Designing a minibinder against a Micromonospora UTRA domain-containing protein

Target sequence: MAGRDTAQLFTLGVELARIVDEVRARPPSPDEAELLDIEPGVSVLALRKTSIDITDRIVEVADVVFPGDRTELVYPAELKRWKP

Starting minibinder: MIFRIFLTPDGEISFIEYFTKDGEEIVVVLDVDPEELEDGLVRYTFEVEDKDGEPLVITILVRFHLR

Co-folded model of the target and the binder:
Amino acid sequence: MAGRDTAQLFTLGVELARIVDEVRARPPSPDEAELLDIEPGVSVLALRKTSIDITDRIVEVADVVFPGDRTELVYPAELKRWKP
Amino acid sequence: MIFRIFLTPDGEISFIEYFTKDGEEIVVVLDVDPEELEDGLVRYTFEVEDKDGEPLVITILVRFHLR
Repeated sequence: MAGRDTAQLFTLGVELARIVDEVRARPPSPDEAELLDIEPGVSVLALRKTSIDITDRIVEVADVVFPGDRTELVYPAELKRWKP
Repeated sequence: MIFRIFLTPDGEISFIEYFTKDGEEIVVVLDVDPEELEDGLVRYTFEVEDKDGEPLVITILVRFHLR
């Protein structure tokens, strides 16, 4: 949904090396408040996702906005060294 | 009420999960109808059901900078 997945980009001949996510809380613009149906004074979570290919070139930048009063962003990470 | 949006390192949203105060419920939203707006803005609306079967909606805005 947000941005293209790696398999879609690979089919188009793009191979991703890394993705950078930048998240901040900020006030909504008036248009954002209307489109997200949020009250004045409710912040948004703004995510800027930058996709970088194996040649170190930016191939996509997406700005994603979530209503801040009802969302959490979850980034699961596998810890490869937690074996006892 | 909080909707948890799971993001993978490769930039995909894996699933959407929410929890109510009456207990833990996990709902996976698989049906997304994007709405294209002006200037490359896209609006995604996710519909889920609470424990009583009532619809709950979360809206997300996306803008791609491909230019």

All structures and binding effects described here were predicted by computation, and none was measured experimentally.

The first mutant, I2N+L61T, was a far poorer predicted binder than the starting design, which remained the reference. Binder Ile2, on the first strand, had rested against target Arg70, Thr71 and Glu72. Binder Leu61, on the last strand, had lain against the target's helical Glu32, Leu35 and Leu36 while hydrogen bonding through its backbone to Val65. The mutant could not be placed reliably, perhaps because both polar replacements offered less nonpolar surface.

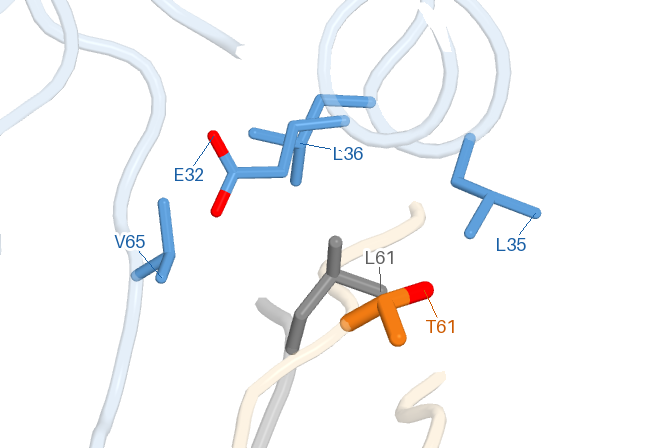
L61T laid onto the reference pose near target Glu32, Leu35, Leu36 and Val65, with the old side chain gray, the new one orange and target residues blue. Each close-up shows one of several predicted models, with close polar atoms joined by dashes; the discussion ignores those that don't recur across predictions.

F3Y+V32I+I58R+L66F was predicted to be damaging and was dropped. In the reference, binder Phe3 paired its backbone with target Arg70 and Glu72, while binder Val32 touched target Met1, Ile58 met Pro67 and Thr71, and Leu66 met Glu60. No dependable complex emerged. Putting a charge against the proline ring may have been costly, but any of the changes could have contributed.

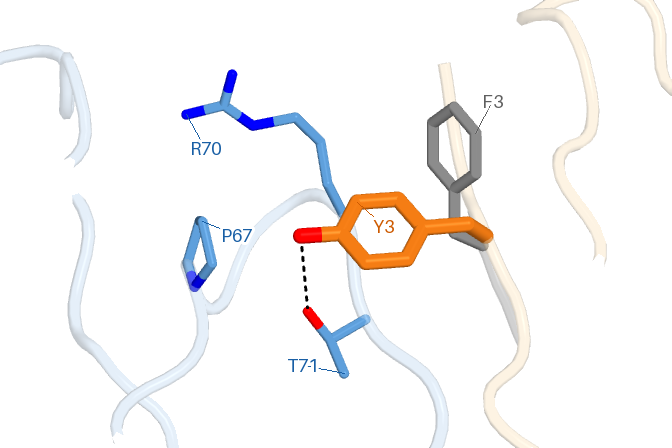
F3Y beside target Pro67, Arg70 and Thr71.

R4A+Y44R+F64I was predicted to be tolerated, with no net benefit, so the reference stood. Binder Ala4 gave up the salt bridge to target Glu72 and most of the packing there and on Val74. Binder Arg44 lost the tyrosine's contact with target Met1, and Ile64 kept target Glu60 but left Gly3 and Ala62. Either these contacts mattered little, or something offset them, such as the new packing of binder Arg43 on target Leu35.

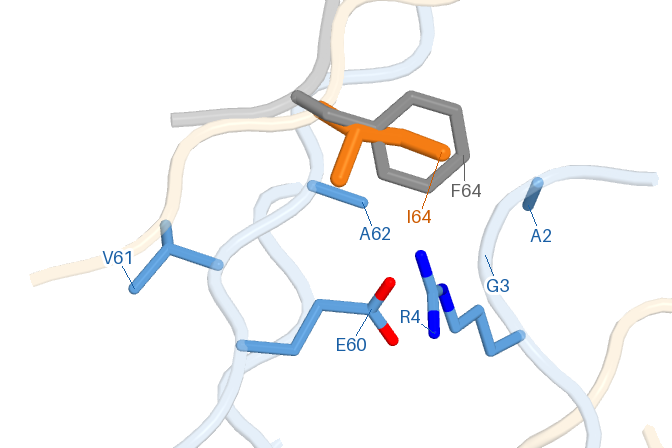
F64I near target Gly3, Glu60 and Ala62.

Predicted affinity decreased with F6V+I60E, which was set aside. Binder Phe6 had covered target Val74 and Pro76, and binder Ile60 had sat against target Phe66. The mutant's position was uncertain. Shrinking one hydrophobic side chain and placing a carboxylate by an aromatic ring were both plausible liabilities.

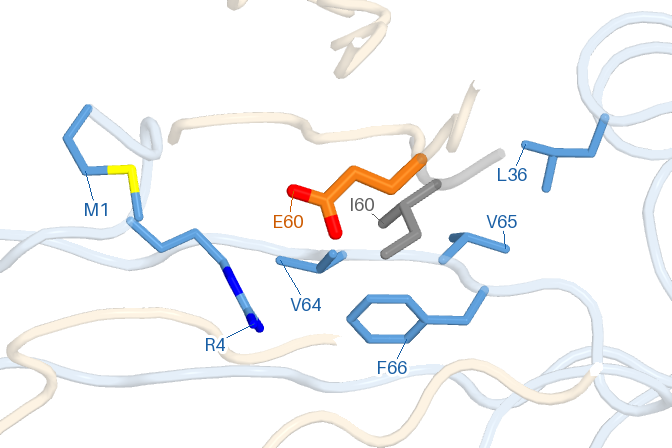
I60E beside target Val64, Val65 and Phe66.

D10N+G11K left predicted binding essentially unchanged and was not kept. Both changes lay in a binder loop that only grazed the target. Asn10 stayed marginal near target Thr6 and Ile19, and Lys11 gained packing against target Lys49, although bringing like charges together may have limited its value.

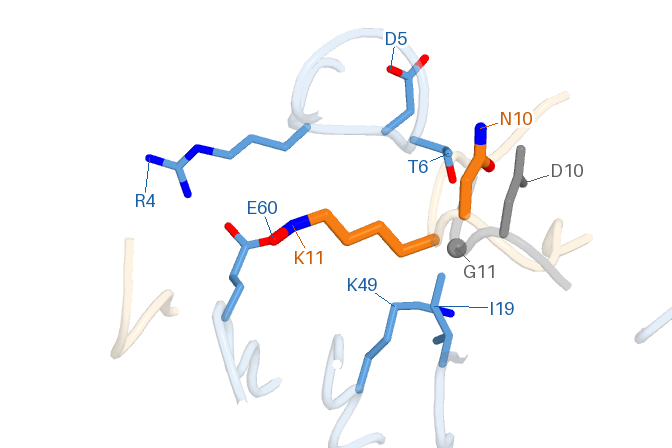
G11K and D10N near target Thr6, Ile19 and Lys49.

A large predicted loss followed R4K+F6D+L61F, and the reference stayed. With no credible pose, the explanation rests on the old contacts. Binder Lys4 retained a charge suited to target Glu72, but Asp6 put an acid where phenylalanine had covered target Val74 and Pro76, and Phe61 brought a rigid ring to target Leu35 and Leu36.

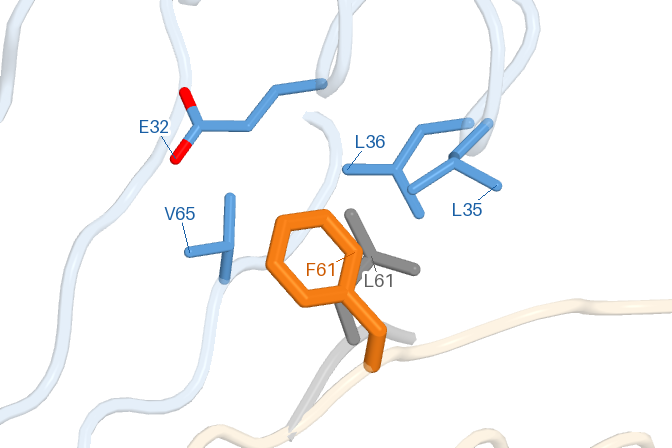
L61F against target Glu32, Leu35, Leu36 and Val65.

R43T+L61R+H65F was predicted to be severely damaging and was discarded. Binder Arg43 had only brushed target Leu35, whereas binder His65 had hydrogen bonded to target Asp63 and paired with Val61. The model found no convincing placement. Phenylalanine cannot supply that side-chain hydrogen bond, and arginine at binder position 61 probably suited the target's leucines poorly, despite the nearby Glu32.

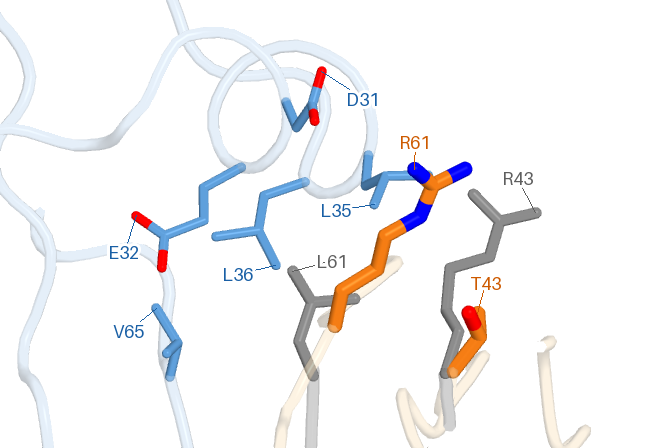
L61R and R43T laid onto the reference pose near target Glu32, Leu35 and Leu36.

I5V+F64V was a better predicted binder and became the reference. Binder Val5 kept its backbone bonds to target Glu72 and Val74 and its packing on Phe66, while trading Thr71 for Leu73. Binder Val64, like the earlier isoleucine, packed only on target Glu60. Elsewhere, binder Asp10 gained a hydrogen bond to target Thr6, and binder Arg43 settled against target Leu35. Smaller, strand-favoring side chains may have seated the paired strands better, though neither change was tested alone.

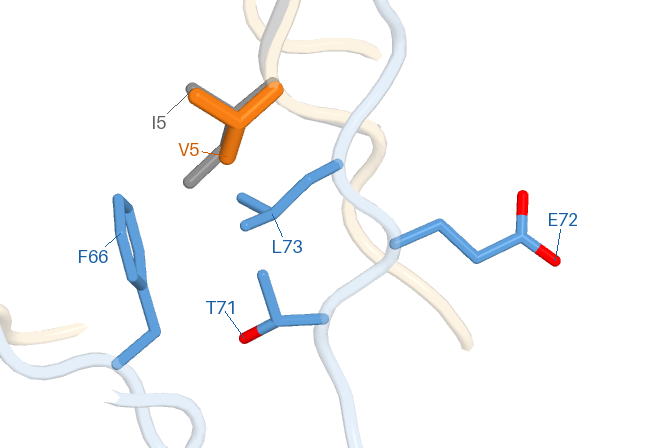
I5V among target Phe66, Thr71, Glu72 and Leu73.

With I13V+L61W, predicted affinity fell sharply, and neither change was retained. Binder Ile13 had touched target Ala2 from a loop, and valine was a modest trim. Tryptophan was a much larger departure, possibly too bulky to fit against target Leu35 and Leu36 while preserving the backbone pairing with Val65. The mutant had no trustworthy pose to check this against.

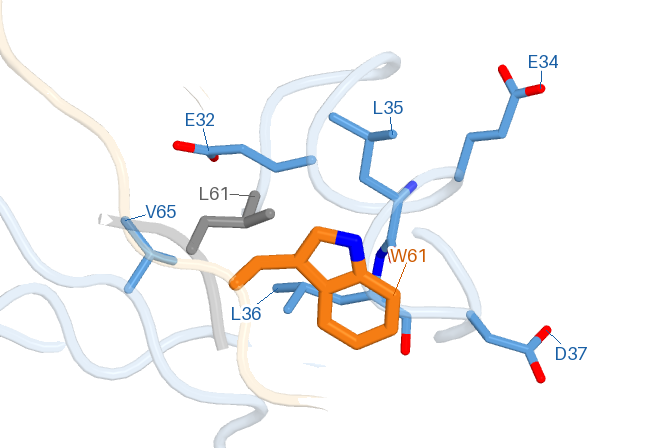
L61W laid onto the reference pose near target Glu32, Leu35, Leu36 and Val65.

L7I+P55E+I58L+H65R gave a predicted gain and was carried forward. Binder Arg65 turned the histidine's hydrogen bond with target Asp63 into a salt bridge and kept the backbone link to Val61, although it approached the like-charged target Arg48. Binder Ile7 still held target Val74 and Tyr75 but no longer packed on Leu47 or Leu73. Binder Leu58 stayed on target Pro67, and binder Glu55 made no lasting contact. The salt bridge was an attractive explanation, but it was not isolated.

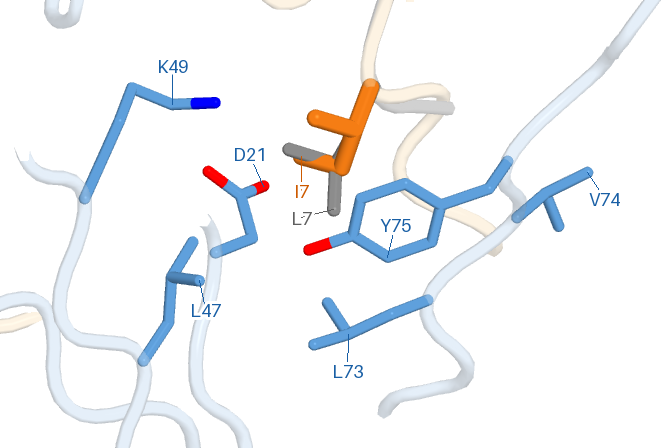
L7I near target Leu47, Leu73, Val74 and Tyr75.

L41F+L61F proved a much poorer predicted binder, leaving the reference in place. Binder Leu41 had been only at the fringe of target Leu35, while binder Leu61 had lain squarely against that residue and Leu36. The complex was again ill-defined, suggesting that hydrophobicity alone was insufficient here and that shape mattered too.

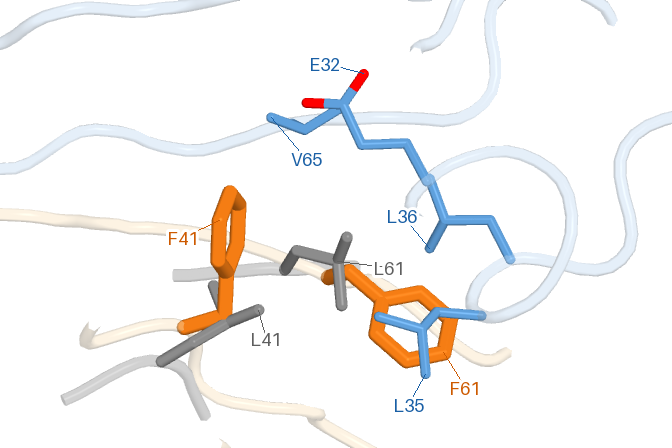
L61F and L41F laid onto the reference pose near target Leu35 and Leu36.

M1A+R4F+L41F brought a predicted loss and was not adopted. Binder Phe4 still packed on target Glu72 and Val74 but could not form the salt bridge, while binder Ala1 and Phe41 made little or no contact. Binder Glu12 also came close to target Asp5, a potentially repulsive pairing. Since the earlier mutant containing R4A was tolerated, the missing bridge was probably not the whole cause. This mutant kept a defined pose despite L41F, pointing to L61F in the preceding large loss.

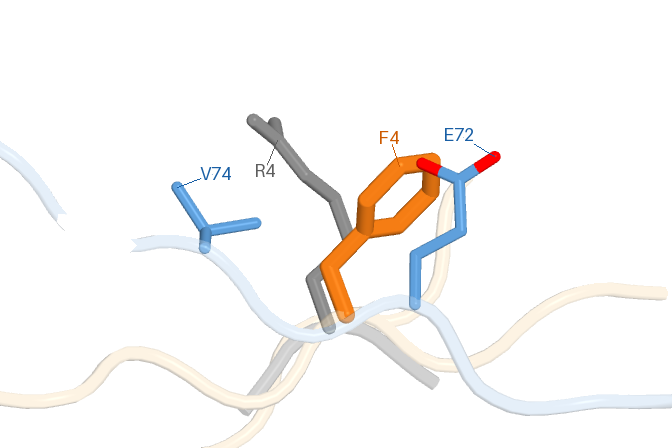
R4F beside target Glu72 and Val74.

E12D+V29P was predicted to be advantageous and became the new reference. Both changes were in binder loops. The shorter Asp12 skimmed target Ala7 through Phe10, where glutamate had skimmed target Arg4, and Pro29 made no persistent contact. Binder Gly11 gained a backbone hydrogen bond to target Lys49, but so had the preceding, poorer mutant. The contacts therefore did not readily explain the gain.

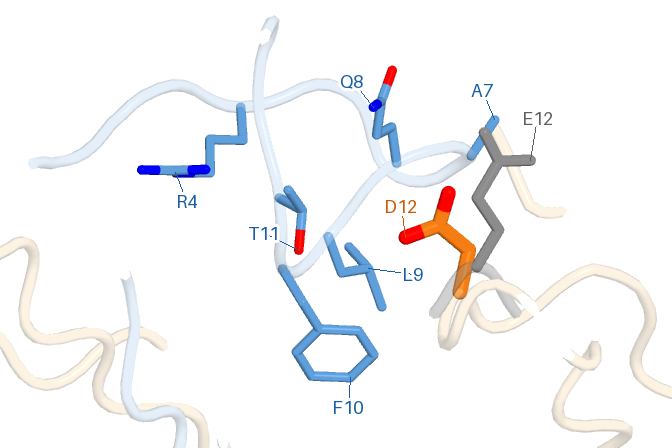
E12D near target Arg4 and Ala7 through Phe10.

Predicted affinity dropped steeply for R4N+L61R, and it was rejected. Asparagine removed the binder's charge opposite target Glu72, and arginine again replaced the leucine facing target Leu35 and Leu36. No reliable pose remained. Every mutant that replaced binder Leu61 had suffered a large predicted loss, which implicated this position strongly, although other changes always came with it.

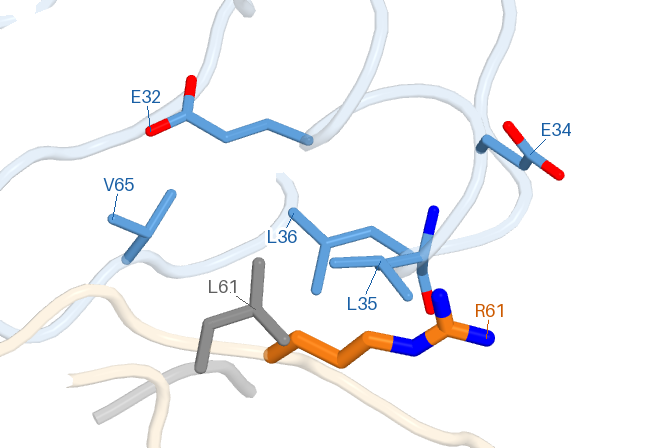
L61R laid onto the reference pose near target Glu32, Leu35, Leu36 and Val65.

M1P+F19I+T59P increased predicted affinity and took over as the reference. Binder positions 1 and 19 had no stable target contact before or after, and Pro59 packed on target Leu36 as threonine had. The pose shifted, however: binder Leu66 left target Glu60 to pack and pair with Val61, while binder Arg67 released target Ile58 and Val59. The gain may have reflected this repositioning, but no single change could be credited.

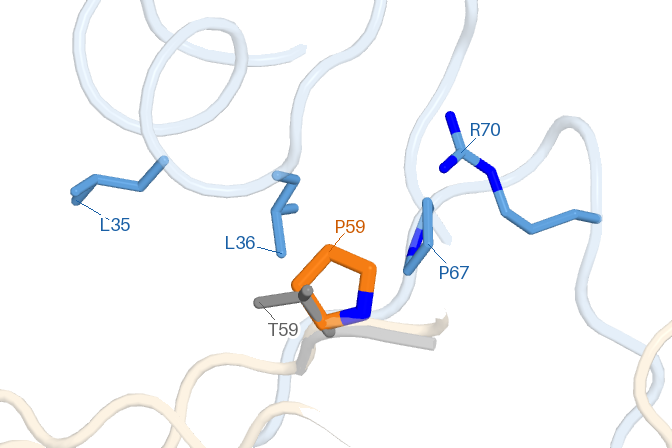
T59P near target Leu35, Leu36, Pro67 and Arg70.

D39N+L66R was predicted to be neutral and was not carried forward. Binder position 39 stayed away from the target. Binder Arg66 made a salt bridge with target Glu60 but surrendered the packing and backbone bond with Val61, while binder Arg67 regained its bond to target Val59. These exchanges apparently balanced out.

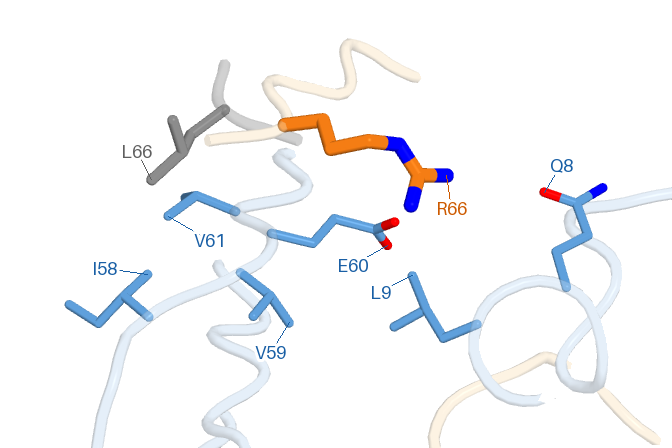
L66R near target Val59, Glu60 and Val61.

P59Y+L66W was predicted to be tolerated without improvement, so the reference held. Binder Tyr59 reached target Asp37 as well as Leu36, and binder Trp66 spread across target Ile58 through Val61, keeping the backbone bond. Binder Leu58 lost its contact with target Arg70. There was evidently room for larger rings, but covering more surface brought no predicted benefit.

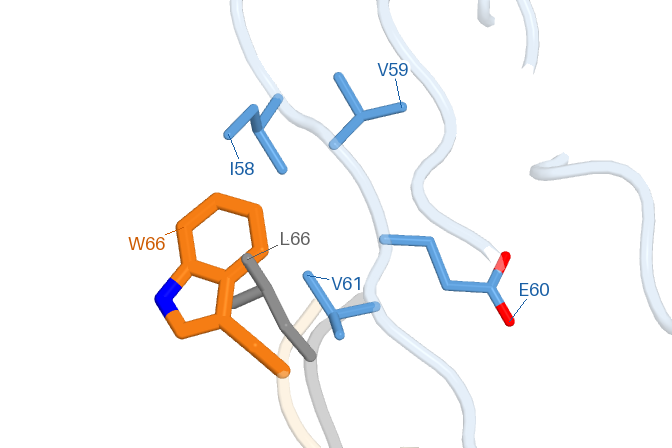
L66W beside target Ile58, Val59, Glu60 and Val61.

The best design was thus the M1P+F19I+T59P mutant, which also carried I5V+F64V, L7I+P55E+I58L+H65R and E12D+V29P. It was a far better predicted binder than the start, with a confidently modelled interface.

Final sequence: PIFRVFITPDGDISFIEYITKDGEEIVVPLDVDPEELEDGLVRYTFEVEDKDGEELVLPILVRVRLR

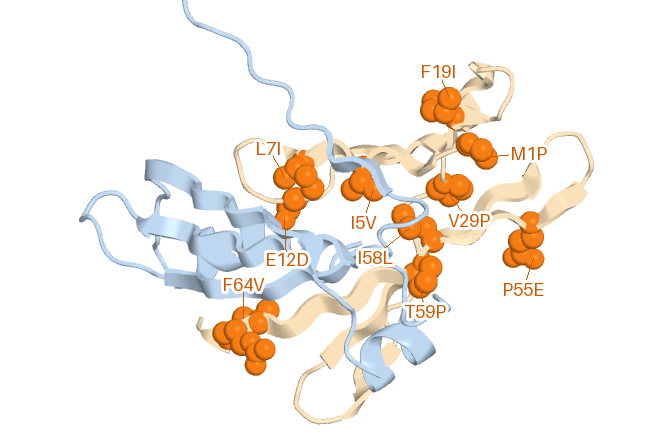
The final complex, with the target pale blue, the binder pale orange and side chains that differ from the start as orange spheres.

For this target, the predictions favor a binder that pairs backbones along two stretches: binder positions 3, 5 and 7 with target Arg70, Glu72 and Val74, and binder positions 61, 63, 65 and 66 with target Val65, Asp63 and Val61. The clearest side-chain preference is leucine at binder position 61, against target Leu35 and Leu36. The favored hydrophobic set also includes binder Val5 and Ile60 on target Phe66, Phe6 on Val74 and Pro76, Ile7 on Tyr75, Leu58 on Pro67, and Ile2 along Arg70 to Glu72.

Complementary charges appear to suit the margins. In the final model, binder Arg65, Arg4 and Arg67 met target Asp63, Glu72 and Glu60, respectively, and binder Asp12 met target Arg4, though no bridge was shown to be essential. Binder position 64 needed no large ring, and positions 59 and 66 accepted varied side chains. The predictions argue against polar, charged or aromatic replacements for binder Leu61 and, more tentatively because the changes came in groups, against shrinking Phe6 or introducing charge at binder positions 6, 58 and 60.